# Nanobody mutations against 8-oxo-dGTP diphosphatase

Target, a gammaproteobacterial 8-oxo-dGTP diphosphatase: MPNTEVNPCVHVAVGVVFNSQGQILIARRHEGAHQGGLWEFPGGKVELGESVCEALLRELDEELGISIHTDRCVQLIEIQHSYTDKDVLLDVWLVSEFTGEAVGKEGQPLCWVTPDKLSEYQFPKANEAIIDAILNGLNEK

Starting nanobody, numbered sequentially like the target: DVQLQESGGGLVQAGGSLRLSCAASGSLSNFYATGWWRQAPGKEREFVARILLSGRIELADSVKGRFTISIDSAENTLALQMNRLKPEDTAVYYCFAFRGREYWGQGTQVTVSS

This is the structural model for those sequences.
């Protein structure tokens, strides 16, 4: 049997956070960060021993100061992307309920956007599948 | 605005079966998630079962192997088949749907006698 070495896989939790009006939270990356100035959905790495929803709870509190209800989060899509030195799994979850008021705790701008206006913002190319999945979920099949 | 209405609750002896139904005013195939939650007296509402837009089905550990969830697209209803019921399954069962906002039914009582 062939011996194959598997690339390290980075598991990233991505939160699509809806408010009570059906708008989605996006944040602008700092100019000095990777792909600075582009918009993104909040989230971060899933750490050892965490579920994806536990990672989202931690990351959204740290970045935005909101507390989500993890048992109400639902998976939207998984996006696997391979780089030369690692694989990345973007594990995208919808967040329907939270407490607190979202603020950019690192000073990053935030915006609440209706799903149909997401295309008016510049996102990293890898996030296009996330936007497509959001919009397809709202369209009639 | 989506309206959800449950039916099919009632009294049943342990080991028995019930089938819950949830009628929706909008197409159930257009929600990110549809499912069932329950609340026993003195307890918090807890997850039971859901169907994601992808078709993926998720069940709470306590009901795996006993409960089955499905959507009837022709009748636009969500069903929960509950088999081998236990007294611990006694609760008000709520239909739930999510499409950017959460929608909840009024609930239907399921009582399992020993």
């Amino acid at each position: 049997m062939p011996n194959t070495e598997v690339n390290p896989c980075v598991h990233v939790a991505v939160g699509v956070v809806f408010n009570s009006q059906g708008q989605i939270l996006i944040a602008r990356r700092h100019e000095g960060a990777h792909q600075g100035g582009l918009w993104e959905f909040p989230g971060g790495k899933v750490e050892l021993g965490e579920s994806v929803c536990e990672a989202l709870l931690r990351e959204l509190d740290e970045e935005l100061g909101i507390s989500i209800h993890t048992d109400r989060c639902v998976q939207l899509i998984e996006i696997q992307h391979s780089y030369t030195d690692k694989d990345v799994l973007l594990d995208v979850w919808l967040v329907s309920e939270f407490t607190g008021e979202a603020v950019g705790k690192e000073g990053q701008p935030l915006c609440w956007v209706t799903p149909d206006k997401l295309s008016e913002y510049q996102f990293p190319k890898a996030n296009e599948a996330i936007i497509d999945a959001i919009l397809n979920g709202l369209n009639e099949k | 605005d989506v309206q959800l209405q449950e039916s099919g609750g009632g009294l049943v002896q342990a080991g028995g079966s019930l089938r819950l139904s949830c009628a929706a005013s909008g197409s159930l195939s257009n929600f990110y998630a549809t499912g069932w939650w329950r609340q026993a007296p003195g307890k918090e509402r807890e997850f039971v079962a859901r169907i994601l837009l992808s078709g993926r089905i998720e069940l709470a550990d306590s009901v795996k192997g006993r409960f089955t969830i499905s959507i009837d697209s022709a009748e636009n209803t969500l069903a929960l088949q509950m088999n081998r019921l236990k007294p611990e399954d006694t609760a008000v069962y709520y239909c739930f749907a999510f499409r950017g906002r959460e929608y909840w039914g009024q609930g239907t009582q399921v009582t399992v006698s020993s």

Every structure and binding outcome here is a prediction from a modeled interface, not a measurement.

## Y32F and L53K

The binder's Tyr32 (CDR1) lay against target Phe18, Leu76, Leu94, Gly137 and Leu138 and hydrogen-bonded to the Ile134 backbone. Binder Leu53 (CDR2) touched target Gly137. Our model suggested that the mutations hardly affected recognition, so the start remained the running best. Phe32 lost the hydrogen bond and the Phe18 contact, while Lys53 added a bond to the Gly137 backbone, perhaps compensating.

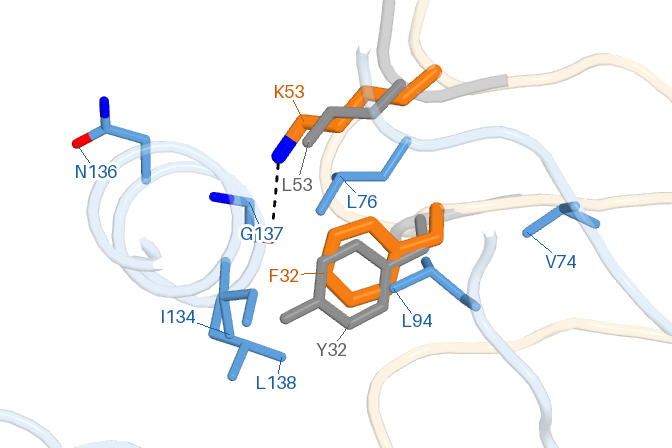
Y32F and L53K near target Leu76, Leu94 and Gly137, with old side chains gray, new ones orange and target residues blue. These views use one predicted model apiece and draw its polar contacts as dashes; the text goes by what most predictions agree on, which may be fewer bonds.

## Y32R and L52F

Binder Tyr32 occupied that largely hydrophobic patch, and Leu52 (CDR2) rested on target Val74. This mutant was expected to weaken the complex greatly and was dropped. No reliable binding mode emerged. Charge among nonpolar side chains or excess bulk beside Val74 could have been responsible.

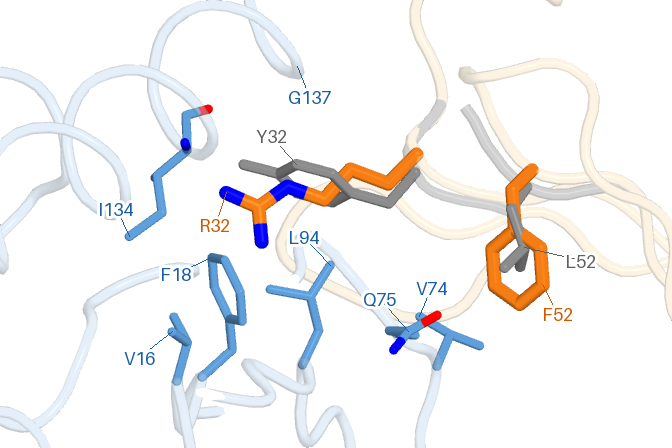
Y32R and L52F overlaid on the earlier pose, near target Phe18, Val74 and Leu94.

## R50T and R99D

Binder Arg50 (CDR2) touched target Val74 and hydrogen-bonded to the Cys73 backbone. Binder Arg99 (CDR3) lay along target Leu138, bonding to its backbone and that of Gly137. Predicted affinity fell sharply, and the pair was discarded. The model could not place the mutant with certainty. Threonine and aspartate probably lacked arginine's reach, and aspartate cannot donate hydrogen bonds to backbone carbonyls.

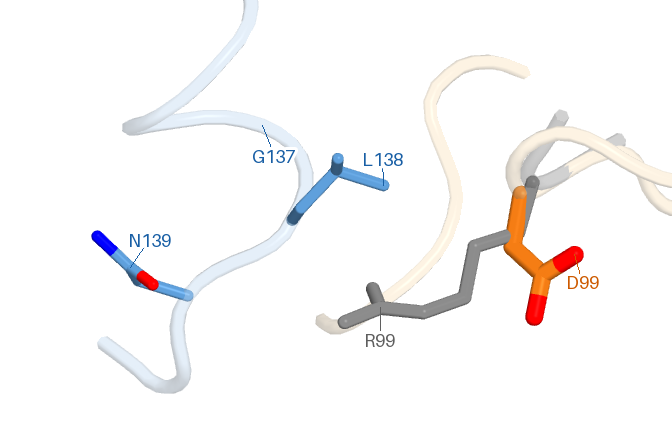
R99D overlaid on the earlier pose, near target Gly137, Leu138 and Asn139.

## S29A and R50F

Binder Ser29 (CDR1) only grazed target Lys141, whereas Arg50 engaged target Cys73 and Val74. In our computational screen, these mutations were predicted to weaken binding severely and were not kept. The docking was uncertain. Phenylalanine's inability to make Arg50's hydrogen bond seemed the likelier cause, although neither mutation was tested alone.

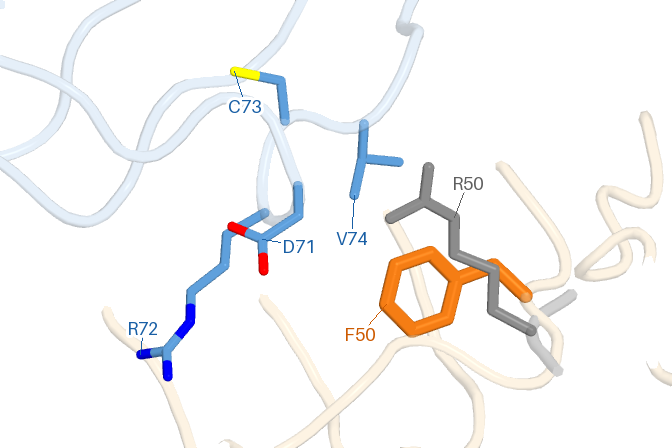
R50F beside target Asp71, Arg72, Cys73 and Val74.

## N30K and E102K

Binder Asn30 (CDR1) brushed target Gly137 and Asn139 through Lys141. Binder Glu102 (CDR3) formed a salt bridge with target Arg72 and a hydrogen bond with Ser96, close to the like-charged Glu97. With both lysines, the target was predicted to be held far more weakly, so the start stood. No dependable pose was found. Reversing the charge facing Arg72 plausibly turned attraction into repulsion.

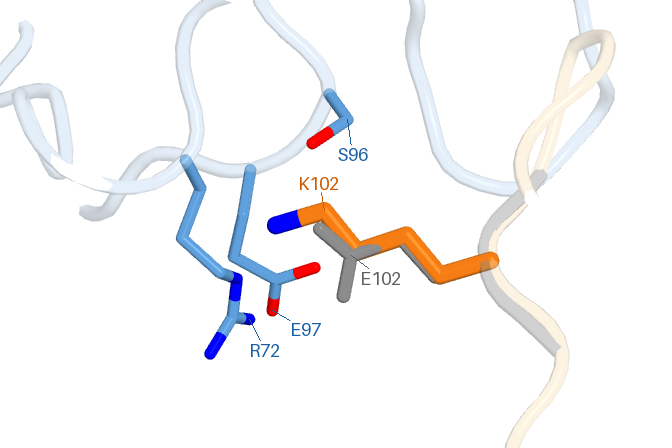
E102K overlaid on the earlier pose, near target Arg72, Ser96 and Glu97.

## Y32F and R101Y

Binder Tyr32 bonded to the target's Ile134 backbone, while Arg101 (CDR3) skimmed the target loop at Ser20 and Gly22. Our model suggested that this pair hindered recognition, and it was set aside. Phe32 again lost the bond and the Phe18 contact. Tyr101 met Ser20, but binder Phe98 left target Val74. The added contact apparently did not offset these losses.

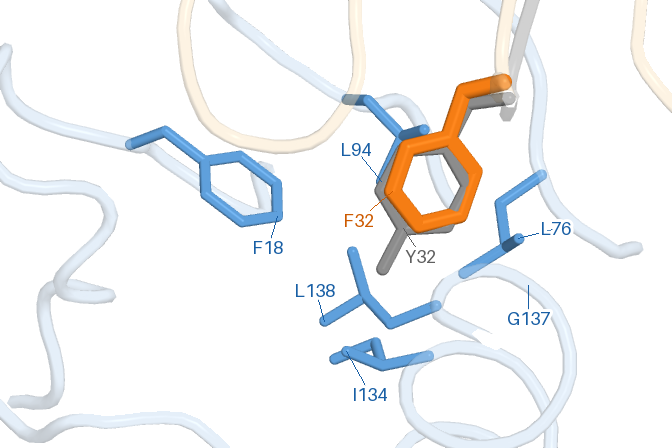
Y32F among target Phe18, Leu76, Leu94 and Ile134.

## R50N and F98Y

Binder Arg50 bonded to target Cys73, and Phe98 (CDR3) nestled against target Phe18, Val74, Leu94 and Ser96. The mutations were expected to leave a much weaker complex and were rejected. The mutant's placement was unresolved. Asparagine may have been too short to replace arginine, or the tyrosine hydroxyl may have fitted poorly in mostly nonpolar surroundings.

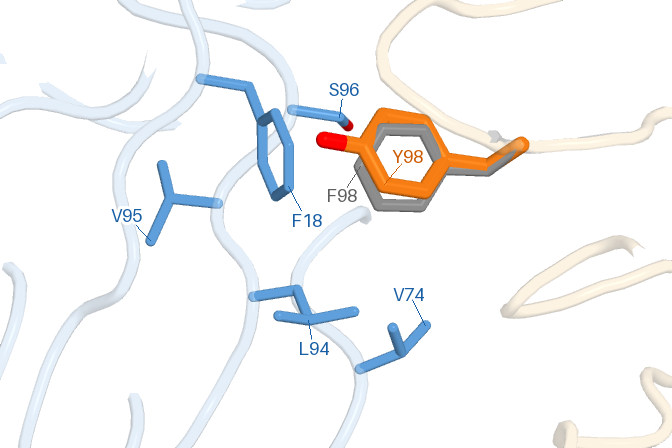
F98Y overlaid on the earlier pose, near target Phe18, Val74, Leu94 and Ser96.

## R50T and R99Y

The binder's Arg50 and Arg99 gripped the target backbone at Cys73 and at Gly137 and Leu138, respectively. Modeled affinity dropped steeply, leaving the running best unchanged. No credible pose appeared. Tyrosine in place of aspartate at 99 did not rescue the R50T background, though the shared threonine could have masked any difference.

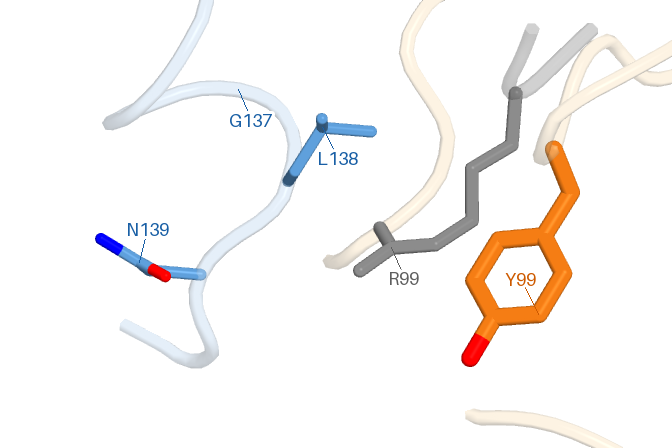
R99Y overlaid on the earlier pose, near target Gly137, Leu138 and Asn139.

## N30Y and Y32S

Binder Asn30 sat at the interface edge near target Asn139, while Tyr32 covered target Phe18, Leu76 and Leu94. The screen predicted far weaker binding, and the mutant was abandoned. Its orientation remained uncertain. Serine probably left the hydrophobic patch uncovered, a loss that a ring at peripheral position 30 would be unlikely to repair.

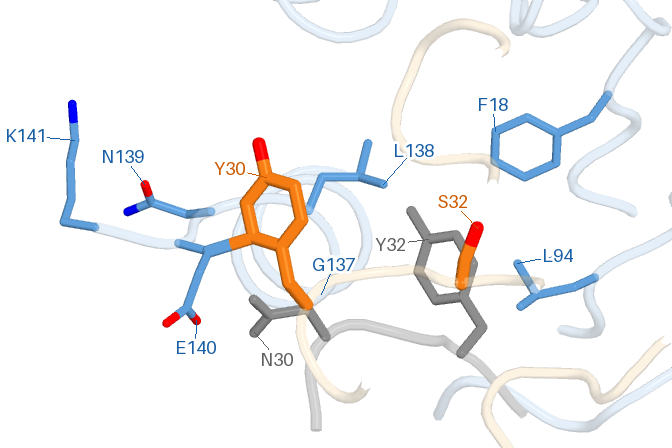
Y32S and N30Y near target Phe18, Leu94 and Gly137 through Lys141.

## S29T and L52R

Binder Ser29 made glancing contact with target Lys141, and Leu52 leaned on target Val74. Adopting both mutations was predicted to loosen the hold greatly, so neither was retained. The model settled on no trustworthy arrangement. A long, charged arginine against nonpolar Val74 was a more plausible culprit than the conservative threonine.

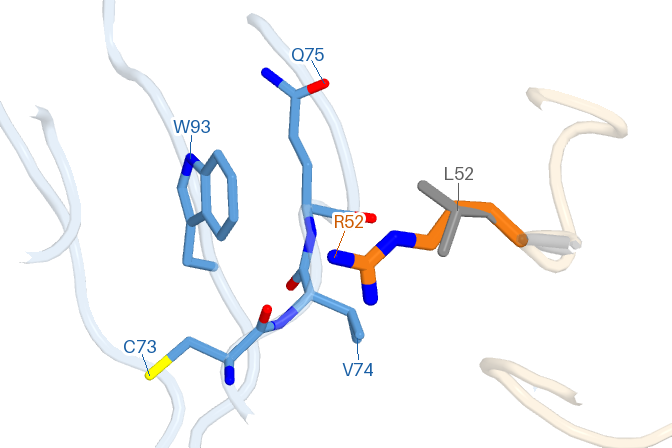
L52R overlaid on the earlier pose, near target Cys73, Val74 and Gln75.

## L52I and L53A

Binder Leu52 and Leu53 touched target Val74 and Gly137, respectively. Our model suggested that the mutations hindered recognition, and the start remained the running best. Ile52 kept Val74, Ala53 shifted to target Leu138, and binder Tyr32 gained packing with target Ile134. However, the binder's framework Trp37 lost target Asp71 and its Phe98 lost Val74, suggesting that the reshaped CDR2 seated the nanobody less well.

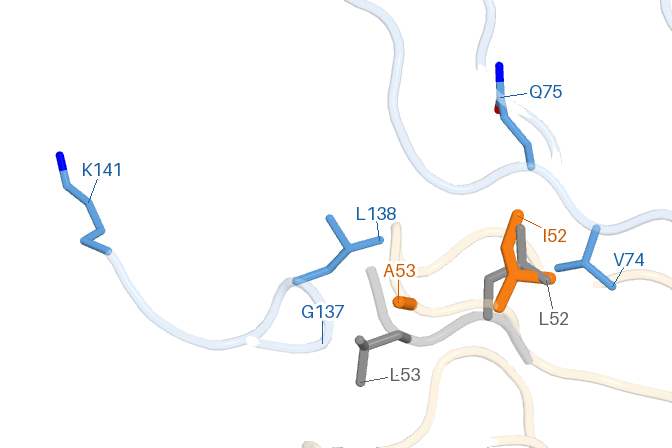
L52I and L53A near target Val74, Gly137 and Leu138.

## Y32F and R101I

Binder Tyr32 filled the patch around target Leu76 and Leu94, and Arg101 made only faint contact with target Ser20 and Gly22. This mutant was expected to strengthen the complex and became the running best.

Ile101 settled against target Gln21 and Gly22, while Phe32 kept the leucines and Gly137 but lost Phe18 and the Ile134 bond. Binder Ala33 and Phe98 lost packing with target Val74, and Arg56 lost its bond to target Gln75, so the contacts explained the gain poorly. Still, only position 101 differed from the Y32F and R101Y mutant, so isoleucine outperformed tyrosine there, perhaps by fitting the loop more compactly.

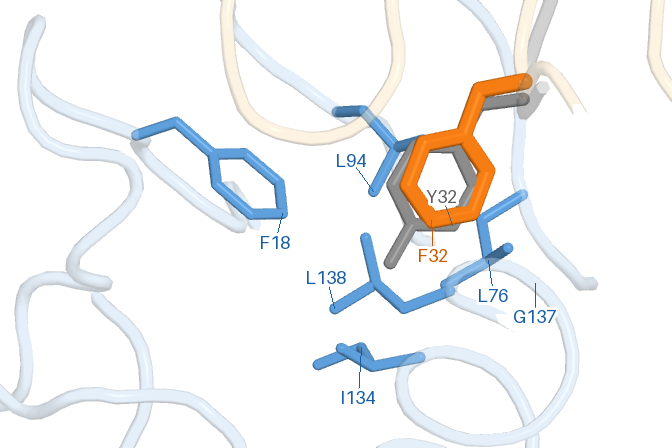
Y32F among target Phe18, Leu76, Leu94, Gly137 and Leu138.

## A33V and L53K

In the new running best, binder Ala33 (CDR1) scarcely reached target Val74, and Leu53 touched target Gly137. Predicted affinity improved, and both mutations were carried forward. Val33 restored packing with Val74, while Lys53 touched Gly137 without its earlier hydrogen bond. Valine's extra methyl groups may have filled a gap, but the two contributions were not separated.

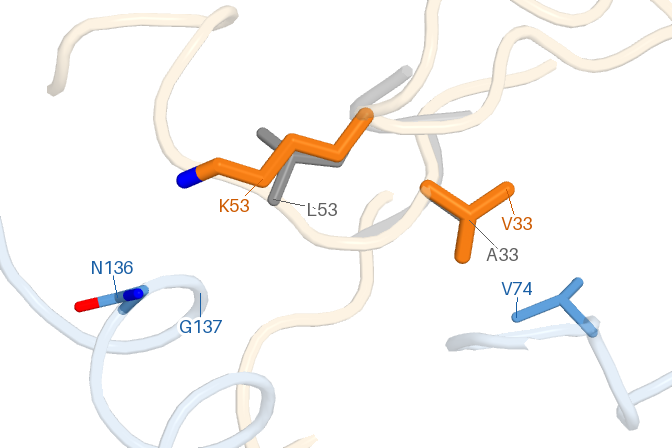
L53K and A33V near target Val74, Asn136 and Gly137.

## R50M and F98N

Binder Arg50 now bonded to the target's Asp71 backbone while still touching Val74, and Phe98 contacted target Phe18, Leu94 and Ser96. The screen predicted a severe loss of binding, so the running best stood. No convincing pose emerged. Methionine could not supply arginine's hydrogen bond, and small, polar asparagine probably covered the hydrophobic surface poorly.

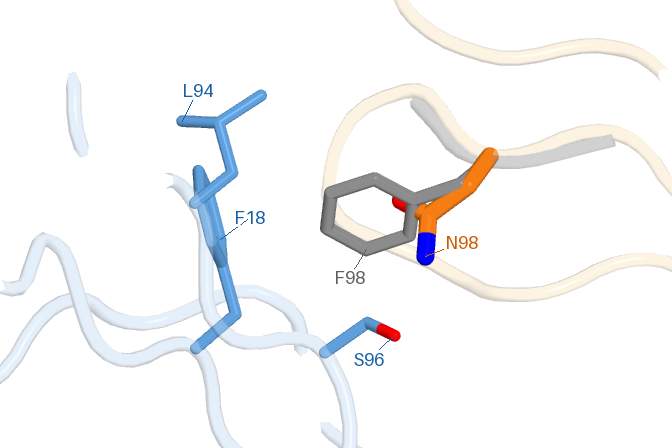
F98N overlaid on the earlier pose, near target Phe18, Leu94 and Ser96.

## R56K and G100T

Binder Arg56 (CDR2) only brushed target Gln75, and Gly100 (CDR3) hovered near target Phe18, Asn19, Gly22 and Leu138. With these mutations, the target was predicted to be held more tightly, and the mutant became the running best. Lys56 made no lasting contact, but Thr100 fitted against Phe18, Gly22 and Leu138, and binder Ile101 gained target Ser20. Filling the space beside glycine was the likely benefit, though Lys56 may have contributed.

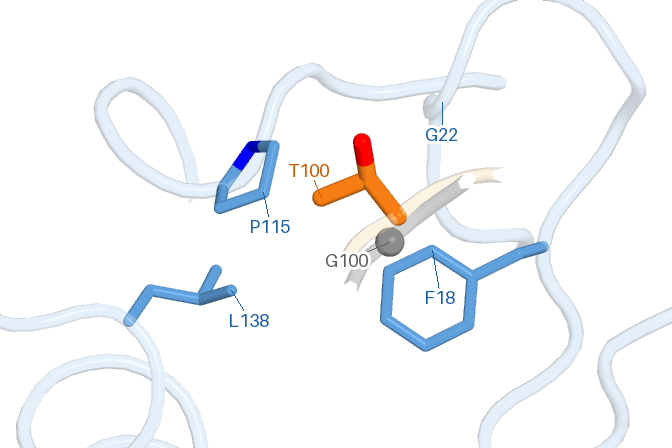
G100T beside target Phe18, Gly22, Pro115 and Leu138.

## F32Y and T100G

Binder Phe32 lay on target Leu76, Leu94, Gly137 and Leu138, and Thr100 on target Phe18, Gly22 and Leu138. Our model suggested that these reversions hindered recognition, so they were not adopted. Tyr32 regained Phe18 and the Ile134 bond, but Gly100 made only slight contacts and binder Ile101 lost target Ser20. Binder Glu102 lost packing with target Glu97 while their like charges sat close. The CDR3 losses apparently outweighed the restored bond.

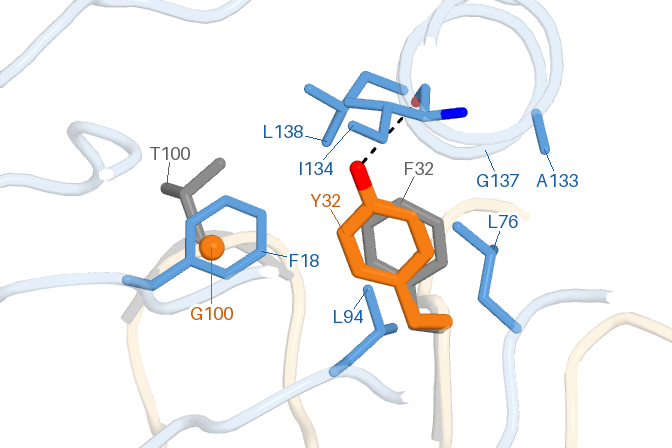
F32Y and T100G near target Phe18, Leu76, Ile134 and Leu138.

## What the predictions favored

The overall best carried Y32F, A33V, L53K, R56K, G100T and R101I. Its interface was modeled confidently, and it was predicted to bind far better than the start.

Final nanobody: DVQLQESGGGLVQAGGSLRLSCAASGSLSNFFVTGWWRQAPGKEREFVARILKSGKIELADSVKGRFTISIDSAENTLALQMNRLKPEDTAVYYCFAFRTIEYWGQGTQVTVSS

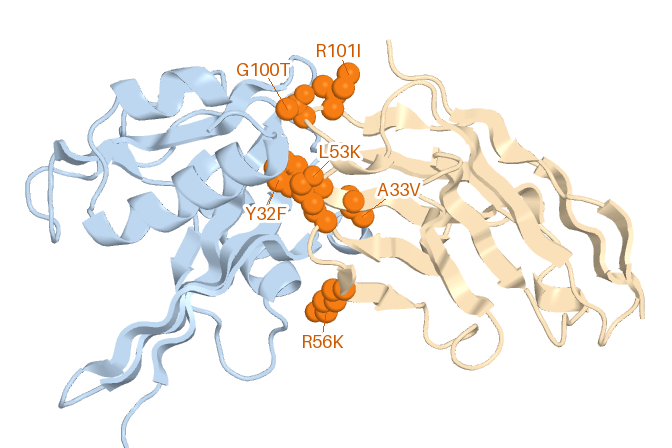
The final complex, with the target pale blue, the binder pale orange and side chains differing from the start as orange spheres.

The predictions favored covering the target's nonpolar Phe18, Val74, Leu76, Leu94 and Leu138. In the binder, that meant an aromatic ring at 32, phenylalanine at 98, and aliphatic Val33 and Leu52 against target Val74. Compact, branched Thr100 and Ile101 extended the coverage toward the target's Ser20 to Gly22 loop.

Polar anchors surrounded this core. Binder Arg50 and Arg99 reached the target backbone at Asp71 and Leu138, and Asn30 bonded to target Asn139. Acidic binder Glu102 paired with target Arg72 and Ser96, while framework Trp37 and Trp104 lay against Arg72. Binder positions 53 and 56 accepted lysine.

The predictions argued against replacing Arg50 or Arg99, reversing the charge at 102, placing small or charged residues at 32, adding polarity at 98, or enlarging 52. Because every mutation came with a partner, these cautions remained inferences about individual positions.